Tuning an antibody against a Lysobacter DUF3885 protein

The target is a DUF3885 domain-containing protein from Lysobacter, possibly just one domain of it: MPPQRERGTGMTPVDLLEPWQRAYPDVPPVGFLCRRALPERWVRAHSLADAQRYPETPQQLAQALQRYNATAAHVLGEDRDCLLFVARFGADTRLRDDEAAQLRAARPVHVLGHGRGDDAIQVFAAPVRWRSGAFDPLLAGIAEEGTGSTLFFDPAGGGAFAPYDGGADHFLASPEQAARMKTRFAAWLSSRPDGL

The starting antibody Fv, with heavy (HC) and light (LC) chains each numbered sequentially: VH: QVHLEESGGGLVKPGGSLRLSCVASGFTFSNSDMSWIRQAPGKGLEWLSYISHNGGFTSNADSMKGRFTISRDNARSSLYLQVHSLRVEDTAVYYCARGMPGPYYILGVFDHWGQGTLVTVSS VL: QSALTQPPSASGTPGQRVTISCSGSSSYTRGDPVHWYQQLPGTAPKLLIYSNSKRPSGVPDRFSGSRSGTSASLAISGLRSEDEADYYCAASDHNYGSAVFGTGTKVTVL

Predicted starting complex, target first:
């Protein structure tokens, strides 16, 4: 007799993963999985010059933040309601302080993997409002340390911004939109044949 | 039982080329991601290249510098590594390895290995 | 990318516990799982531990793996002469589609 399940499990009126699943039905909101699944809709921009991965000076950190915010604004828009997804791999699901600040009310929405424990992927989600500069503490932590996966999704436009330590992956609603983004940000794209 | 058998190694002069092959059996090859790993004599393991189950995604170690090309033929259950512009430092045992099967991609977990094929680059 | 650092050697007498550390100076150990391989002399490597602590079928439970922060560890309990081998950790960097092996540890049974 579990009568409490009907009331207690529906704590939000909207399943935070459902808008993502409607737009991307066959891949979880994890940047490197999306890159593997959607190569024609993928754009990678590097956060620093000459494929440098980590900022070594405050000026380089400022450059990384400027580039993150510029490509995110292109993909997400400004002042738009978005979903933030943060993934963790394995049994350790502790969030960095900068992640926890953005995800204070967040709950796990999906656990990926073959089972529980070290091979599971736990995804935390929260509604956020994307605005350039508003996420700079989180983005700085990503640029300097990286951990797991971070993805911002615009449900209205269908774009996604997935920053990591060294750049950001972007997923556009169409291959044509991806091609236009590559033209706009050509100076920040990889020179490698594989685009990494 | 899962089996991986490499071939195509041998003695080659610097600047030469080789095509390494790996024939798979005992599992559905077209469902598995694959990698090549090498080990120079007396040295450690070095991952070289990865190819997804359908061939749609590949990645390569920086040490390959565009000289190595991974490919697969799922109809023949075969994995290949085309190696160009060989150098003395490319002398190694070359292993093919199967990525552990699962509902999502995990690079770095190689649950079955072949016994390797030796490539010797010498003048 | 950065190498995963292991001690070059470790030793013990039969029945002892030996531990091997694996640590990175970069993204390879920042949250991605660590895996372990055993390579007996003259043979191909064998998967020993995956996803920090999981044992594949056929690996004895005297082999165990653990993770704390950016450091991983392999433990061999009840050391036996057949455990004399090279041991490698491995991790991946999914953002660059790359994998790396550790520098390797030769375990000697005294």
């Amino acid at each position: 007799m579990p009568p409490q399940r009907e009331r207690g499990t529906g704590m939000t009126p909207v399943d935070l993963l459902e808008p993502w699943q409607r737009a991307y039905p066959d891949v979880p909101p994890v940047g490197f999985l999306c890159r593997r699944a959607l190569p024609e809709r993928w754009v990678r921009a590097h956060s620093l010059a000459d494929a440098q991965r980590y900022p070594e000076t405050p000026q380089q950190l400022a450059q990384a933040l400027q580039r993150y915010n510029a490509t995110a604004a292109h993909v997400l828009g400004e002042d738009r309601d978005c979903l933030l997804f943060v993934a963790r791999f394995g049994a350790d699901t502790r969030l960095r302080d900068d992640e926890a600040a953005q995800l204070r009310a967040a709950r796990p929405v999906h656990v990926l993997g073959h089972g529980r424990g070290d091979d599971a992927i736990q995804v935390f989600a929260a509604p956020v409002r994307w605005r350039s500069g508003a996420f700079d503490p989180l983005l700085a932590g990503i640029a300097e340390e990286g951990t797991g996966s971070t993805l911002f999704f615009d449900p209205a436009g269908g774009g996604a911004f997935a920053p990591y330590d060294g750049g950001a992956d972007h997923f556009l609603a169409s291959p044509e939109q991806a091609a236009r983004m590559k033209t706009r940000f050509a100076a920040w794209l990889s020179s490698r044949p594989d685009g990494l | 039982q899962v089996h991986l058998e490499e071939s195509g190694g041998g003695l080659v002069k610097p600047g030469g080329s080789l095509r390494l092959s790996c024939v798979a059996s005992g599992f559905t090859f077209s469902n598995s991601d694959m990698s090549w790993i090498r080990q120079a004599p007396g040295k450690g393991l070095e991952w070289l290249s990865y190819i997804s189950h359908n061939g749609g995604f590949t990645s390569n170690a920086d040490s390959m510098k565009g000289r190595f090309t991974i490919s697969r033929d799922n109809a023949r259950s075969s994995l290949y590594l085309q190696v160009h512009s060989l150098r003395v430092e490319d002398t190694a045992v070359y292993y093919c390895a199967r990525g552990m099967p699962g509902p999502y991609y995990i690079l770095g977990v190689f649950d079955h290995w072949g016994q390797g094929t030796l490539v010797t680059v010498s003048s | 990318q950065s190498a995963l650092t292991q001690p070059p050697s470790a030793s013990g007498t039969p029945g002892q516990r030996v531990t091997i550390s694996c640590s990175g100076s970069s993204s390879y150990t920042r949250g991605d799982p660590v895996h372990w391989y055993q390579q007996l002399p003259g043979t191909a490597p064998k998967l020993l531990i995956y996803s920090n602590s999981k044992r594949p079928s056929g690996v004895p439970d005297r082999f165990s793996g653990s993770r704390s922060g950016t450091s991983a560890s392999l433990a061999i309990s009840g050391l036996r002469s057949e455990d004399e081998a090279d041991y490698y950790c491995a991790a991946s960097d999914h953002n660059y589609g790359s994998a790396v092996f550790g520098t390797g540890t030769k375990v000697t049974v005294l």

Every structure and outcome here comes from a model's prediction, not from an experiment.

HC Gly102, in CDR-H3, grazes target His114. Is the p.Gly102Val mutant predicted to bind better or worse than the starting design?

Result: Neither, it's about the same. Valine finds no steady partner. HC Asp33, Tyr50 and Tyr105 let go of target Arg36, while HC Tyr105 and LC Lys54 pick up target Asp119, perhaps an even trade. The starting design stays.

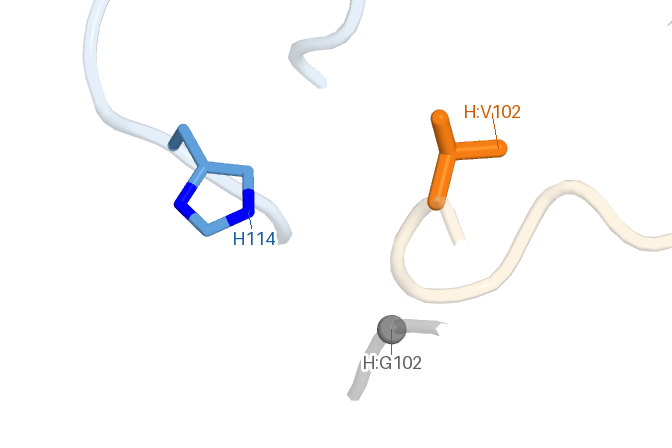
HC p.Gly102Val near target His114, with the old side chain gray, the new one orange and target residues blue. Dashes in these pictures mark polar contacts in a single prediction; only those that persist from model to model count as bonds in the text.

LC Ser53 hydrogen-bonds to target Asp118. Does LC p.Ser53Pro, together with HC p.Gly102Asn beside target His114, give a tighter or looser predicted binder?

Result: Neither; modelled affinity matches the start, which is kept. Neither new residue holds a contact, but LC Lys54 gains a salt bridge to target Asp119. The serine's hydrogen bond looks replaceable.

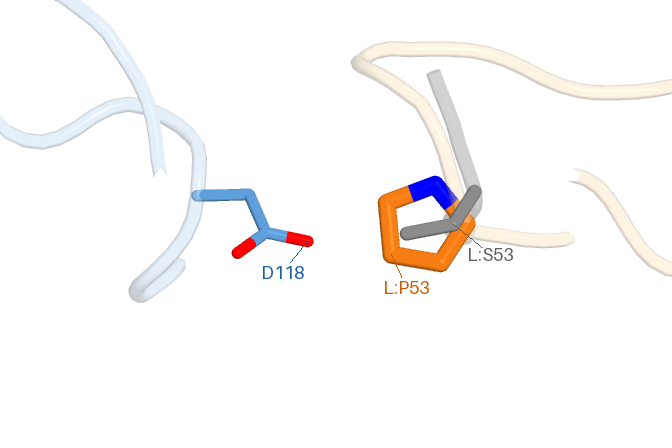
LC p.Ser53Pro and target Asp118.

LC Asn95, in CDR-L3, rests against target Tyr164 and hydrogen-bonds through its backbone to target Arg35 and Arg44. Would p.Asn95Val make a stronger or weaker binder in the model?

Result: Weaker, so it is dropped. Valine keeps all three contacts, yet the antibody shifts and HC Tyr104 leaves target Gly113. The local contacts don't explain this, though a β-branched side chain may suit the loop poorly.

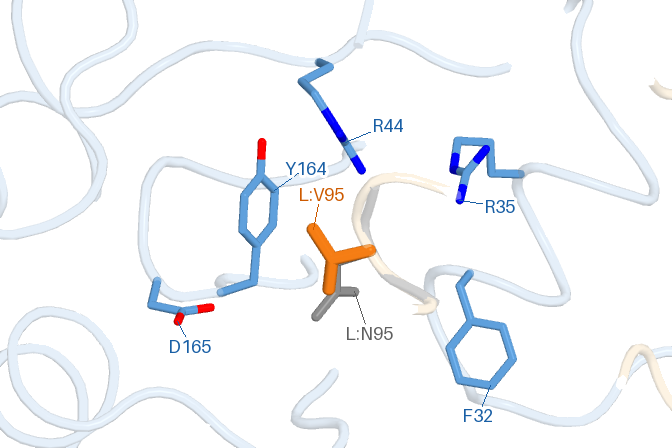
LC p.Asn95Val among target Arg35, Arg44 and Tyr164.

HC Ser52, in CDR-H2, sits just within reach of target Arg36. Does p.Ser52Arg leave predicted binding intact?

Result: No, it impairs it severely, and the mutant is discarded. The model cannot place the antibody with confidence. A long, positive side chain probably crowds and repels target Arg36, which already pairs with HC Asp33.

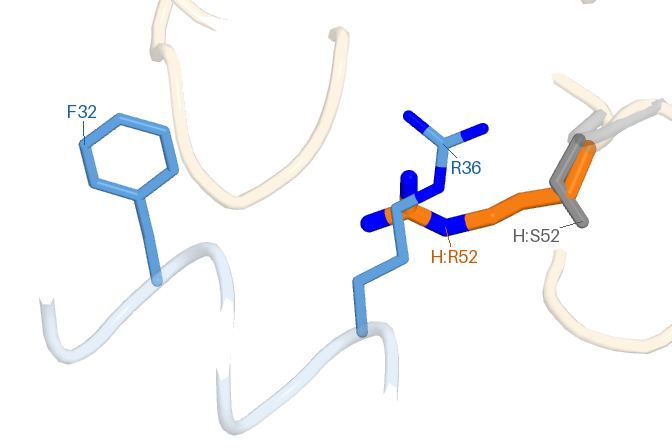
HC p.Ser52Arg laid onto the earlier pose, near target Phe32 and Arg36.

LC Gly97 brushes target Arg35. Should we expect p.Gly97Trp to bind better or worse?

Result: Worse; predicted binding drops and glycine stays. Tryptophan reaches target Phe32 and Arg36, but HC Tyr105 loses Arg36 and HC Tyr104 loses its hydrogen bond to the target Asp119 backbone. The big ring may gain its contacts at CDR-H3's expense.

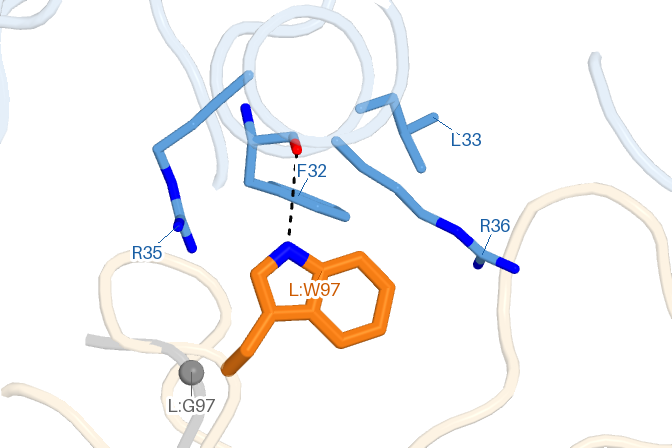
LC p.Gly97Trp beside target Phe32, Arg35 and Arg36.

Back at HC Ser52, by target Arg36, and LC Asn95, by target Arg35, Arg44 and Tyr164, is HC p.Ser52Thr with LC p.Asn95His modelled as tighter or looser?

Result: Neither; it matches the start, which remains the best design so far. Both residues keep their predecessors' contacts, and LC Tyr96 adds a hydrogen bond to target Tyr164. Threonine is small and neutral like serine, and histidine flat and polar like asparagine's amide, which likely explains the tolerance.

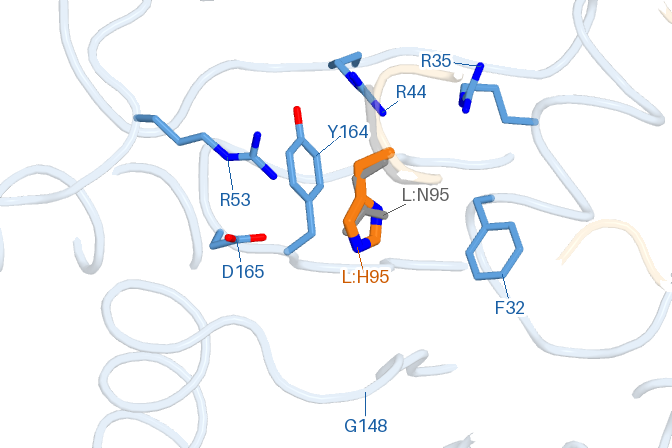
LC p.Asn95His with target Arg35, Arg44 and Tyr164.

HC Tyr104 lies across target Leu112, Gly113 and Ile121 and hydrogen-bonds to the Asp119 backbone, while LC Gly97 borders target Arg35. With HC p.Tyr104Asp and LC p.Gly97Asp, is predicted binding stronger or weaker?

Result: Far weaker, and no reliable complex emerges, so neither is kept. Aspartate seems a poor match for a greasy patch next to acidic target Asp119, but losing the glycine could also be responsible.

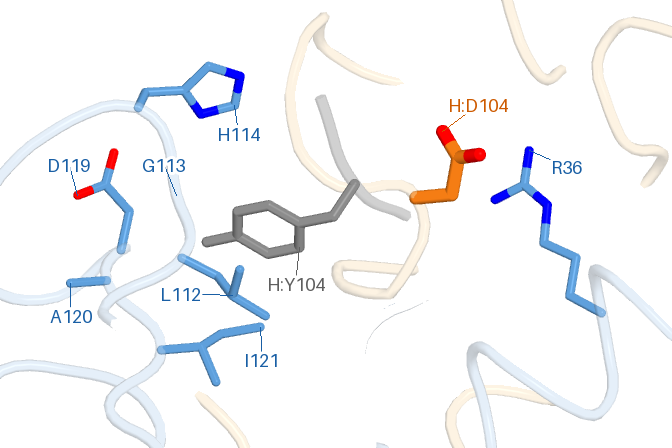
HC p.Tyr104Asp laid onto the earlier pose, by target Leu112, Gly113, Asp119 and Ile121.

HC Ser32 has no lasting target contact, and LC Gly31 only skims target Phe89. Do HC p.Ser32Tyr and LC p.Gly31Thr leave predicted binding intact?

Result: Yes, and they improve it, making this the best design so far. Neither residue gains a contact. Instead, HC Tyr105 meets target Phe89 and takes over the Asp119 backbone hydrogen bond from HC Tyr104. The effect may be indirect, through loop shape, and neither mutation can be credited alone.

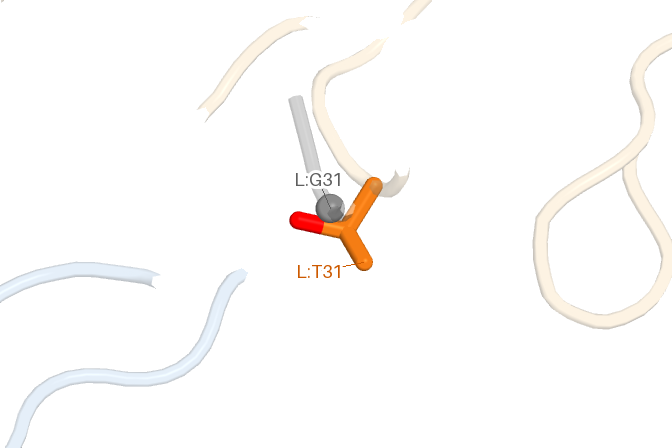
LC p.Gly31Thr, with no target residue close enough to draw.

LC Ser26 lightly touches target Arg53, Tyr54 and Asp165, and LC Asn95 still holds target Arg35, Arg44 and Tyr164. Are LC p.Ser26Lys and p.Asn95Arg together predicted to bind better or worse than the new best?

Result: Worse; binding drops and both are left out. LC Arg95 hydrogen-bonds to the target Gly148 backbone but loses target Arg35, LC Lys26 only grazes target Tyr54, and the antibody shifts. Two extra positive charges may be unwelcome among the target's arginines.

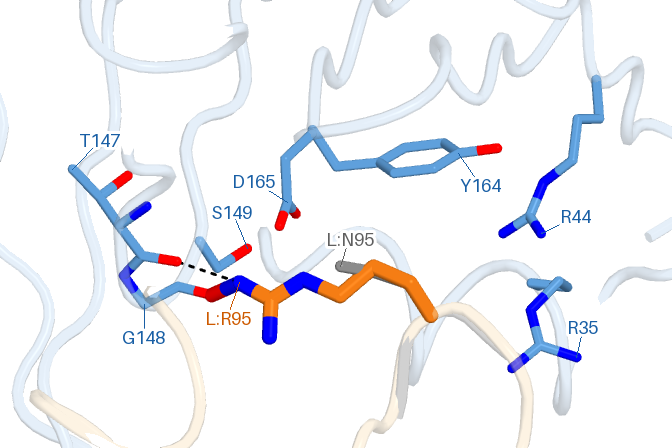
LC p.Asn95Arg near target Arg35, Arg44, Gly148 and Tyr164.

HC Tyr105 now contacts target Phe32, Phe89 and Ile121, besides the Asp119 backbone. Relative to the best design so far, is p.Tyr105Asn a tighter or looser predicted binder?

Result: Looser, so tyrosine stays. Asparagine holds none of these contacts and the binding position moves. It is probably too short and polar to bridge these hydrophobic side chains.

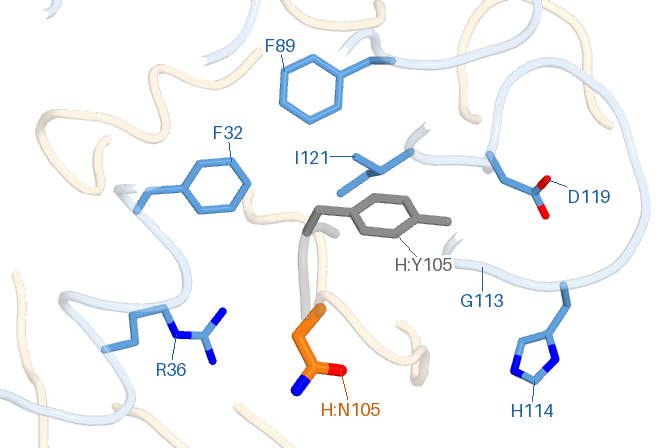
HC p.Tyr105Asn with target Phe32, Phe89, Asp119 and Ile121.

LC Pro33 leans on target Phe89, and LC Asp93 forms a salt bridge with target Arg53. Would LC p.Pro33Leu plus p.Asp93Ser be stronger or weaker in the model?

Result: Much weaker, with no trustworthy placement, and the pair is rejected. Serine cannot balance the arginine's charge, and leucine gives up proline's rigidity. Either could be the cause.

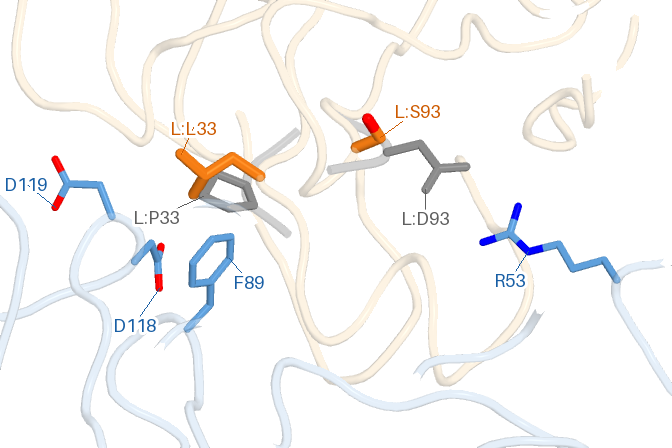
LC p.Pro33Leu and p.Asp93Ser laid onto the earlier pose, near target Phe89 and Arg53.

In the best design so far, LC Tyr28 sits against target Phe32 and Gly148, and LC Lys54 pairs with target Asp119. Do LC p.Tyr28Glu and p.Lys54Val leave predicted binding intact?

Result: No, they impair it and are not kept. Glutamate only brushes target Arg53, valine only brushes target Asp118, and HC Tyr105 loses target Phe89. Giving up aromatic packing and a salt bridge plausibly hurts, though their shares can't be separated.

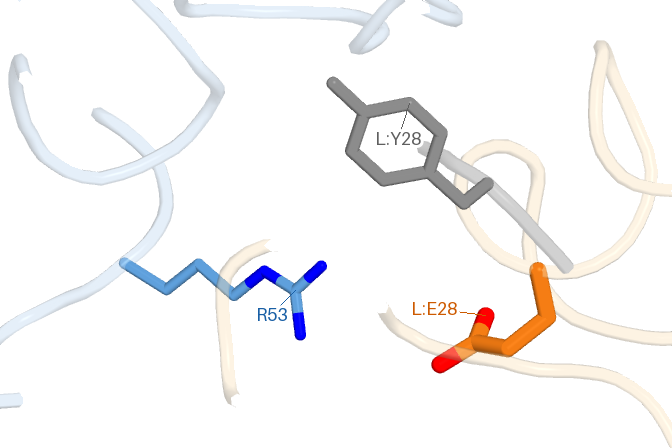
LC p.Tyr28Glu near target Arg53, with the old binder laid onto the new pose.

HC Ile106, in CDR-H3, makes no steady contact with the target. Is p.Ile106Phe expected to bind better or worse?

Result: Better; predicted binding improves, and this becomes the best design so far. Phenylalanine settles against target Phe32 and Arg36, although HC Tyr105 gives up Phe32. The ring likely offers aromatic packing and a cation–π interaction that isoleucine cannot.

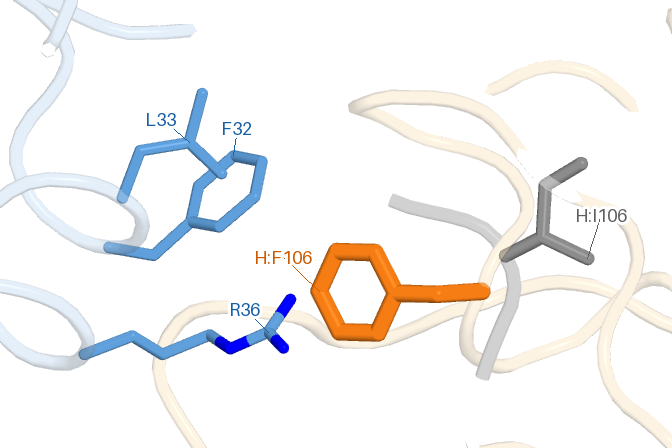
HC p.Ile106Phe beside target Phe32, Leu33 and Arg36.

LC Tyr96 lies against target Arg53 and Tyr164 and hydrogen-bonds to the Asp165 backbone. Is p.Tyr96Ile modelled as tighter or looser?

Result: Far looser, so tyrosine is retained. Isoleucine keeps only target Arg53, the antibody shifts, and LC Pro33 loses target Phe89. The ring and its hydroxyl appear to anchor this side of the interface.

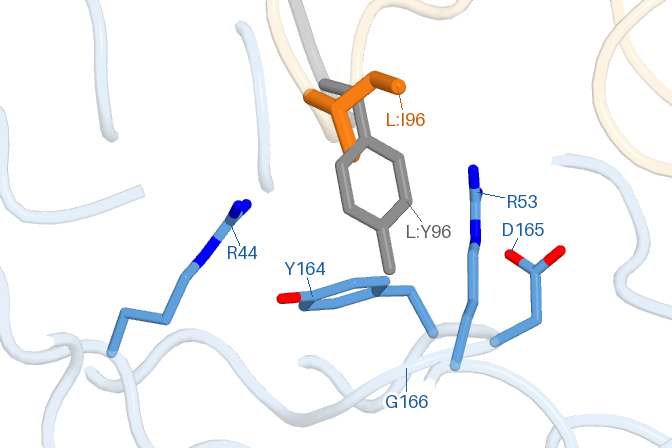
LC p.Tyr96Ile with target Arg53, Tyr164 and Asp165.

The best design overall carries HC p.Ser32Tyr, HC p.Ile106Phe and LC p.Gly31Thr. It is predicted to bind far better than the start, with a confidently modelled interface: VH: QVHLEESGGGLVKPGGSLRLSCVASGFTFSNYDMSWIRQAPGKGLEWLSYISHNGGFTSNADSMKGRFTISRDNARSSLYLQVHSLRVEDTAVYYCARGMPGPYYFLGVFDHWGQGTLVTVSS VL: QSALTQPPSASGTPGQRVTISCSGSSSYTRTDPVHWYQQLPGTAPKLLIYSNSKRPSGVPDRFSGSRSGTSASLAISGLRSEDEADYYCAASDHNYGSAVFGTGTKVTVL

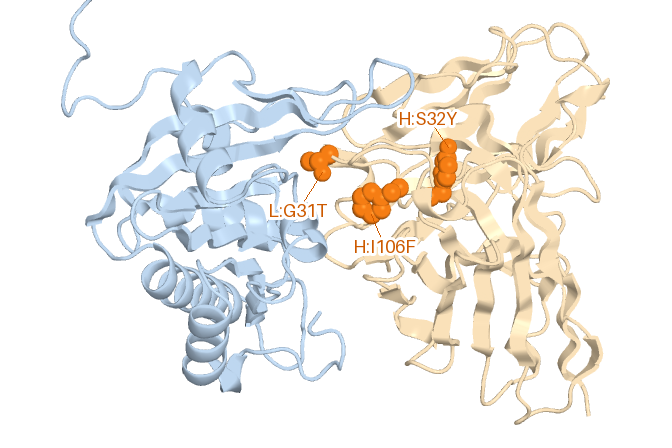
The final complex, with the target pale blue, the binder pale orange and the changed side chains as orange spheres.

For this target, the predictions favor well-placed aromatic rings: phenylalanine at HC 106 against target Phe32 and Arg36, tyrosine at HC 105 near target Asp119, and tyrosine at LC 96 against target Arg53 and Tyr164. They also favor HC Tyr32 and LC Thr31 as a pair, and keeping HC Tyr104, LC Tyr28 and LC Pro33, though these were only changed alongside other residues.

Acidic side chains meet the target's arginines in the final model: HC Asp33 with Arg36, HC Asp62 with Arg192, and LC Asp93 with Arg53. The backbone of LC His94 and Asn95 holds target Arg35 and Arg44, with asparagine or histidine suiting LC 95.

The predictions argue against adding positive charge near those arginines, enlarging HC 52 much beyond threonine, or putting valine at LC 95 or tryptophan at LC 97. That tryptophan reaches the same target residues as HC Phe106 with the opposite outcome, so a new contact is best judged along with what it displaces.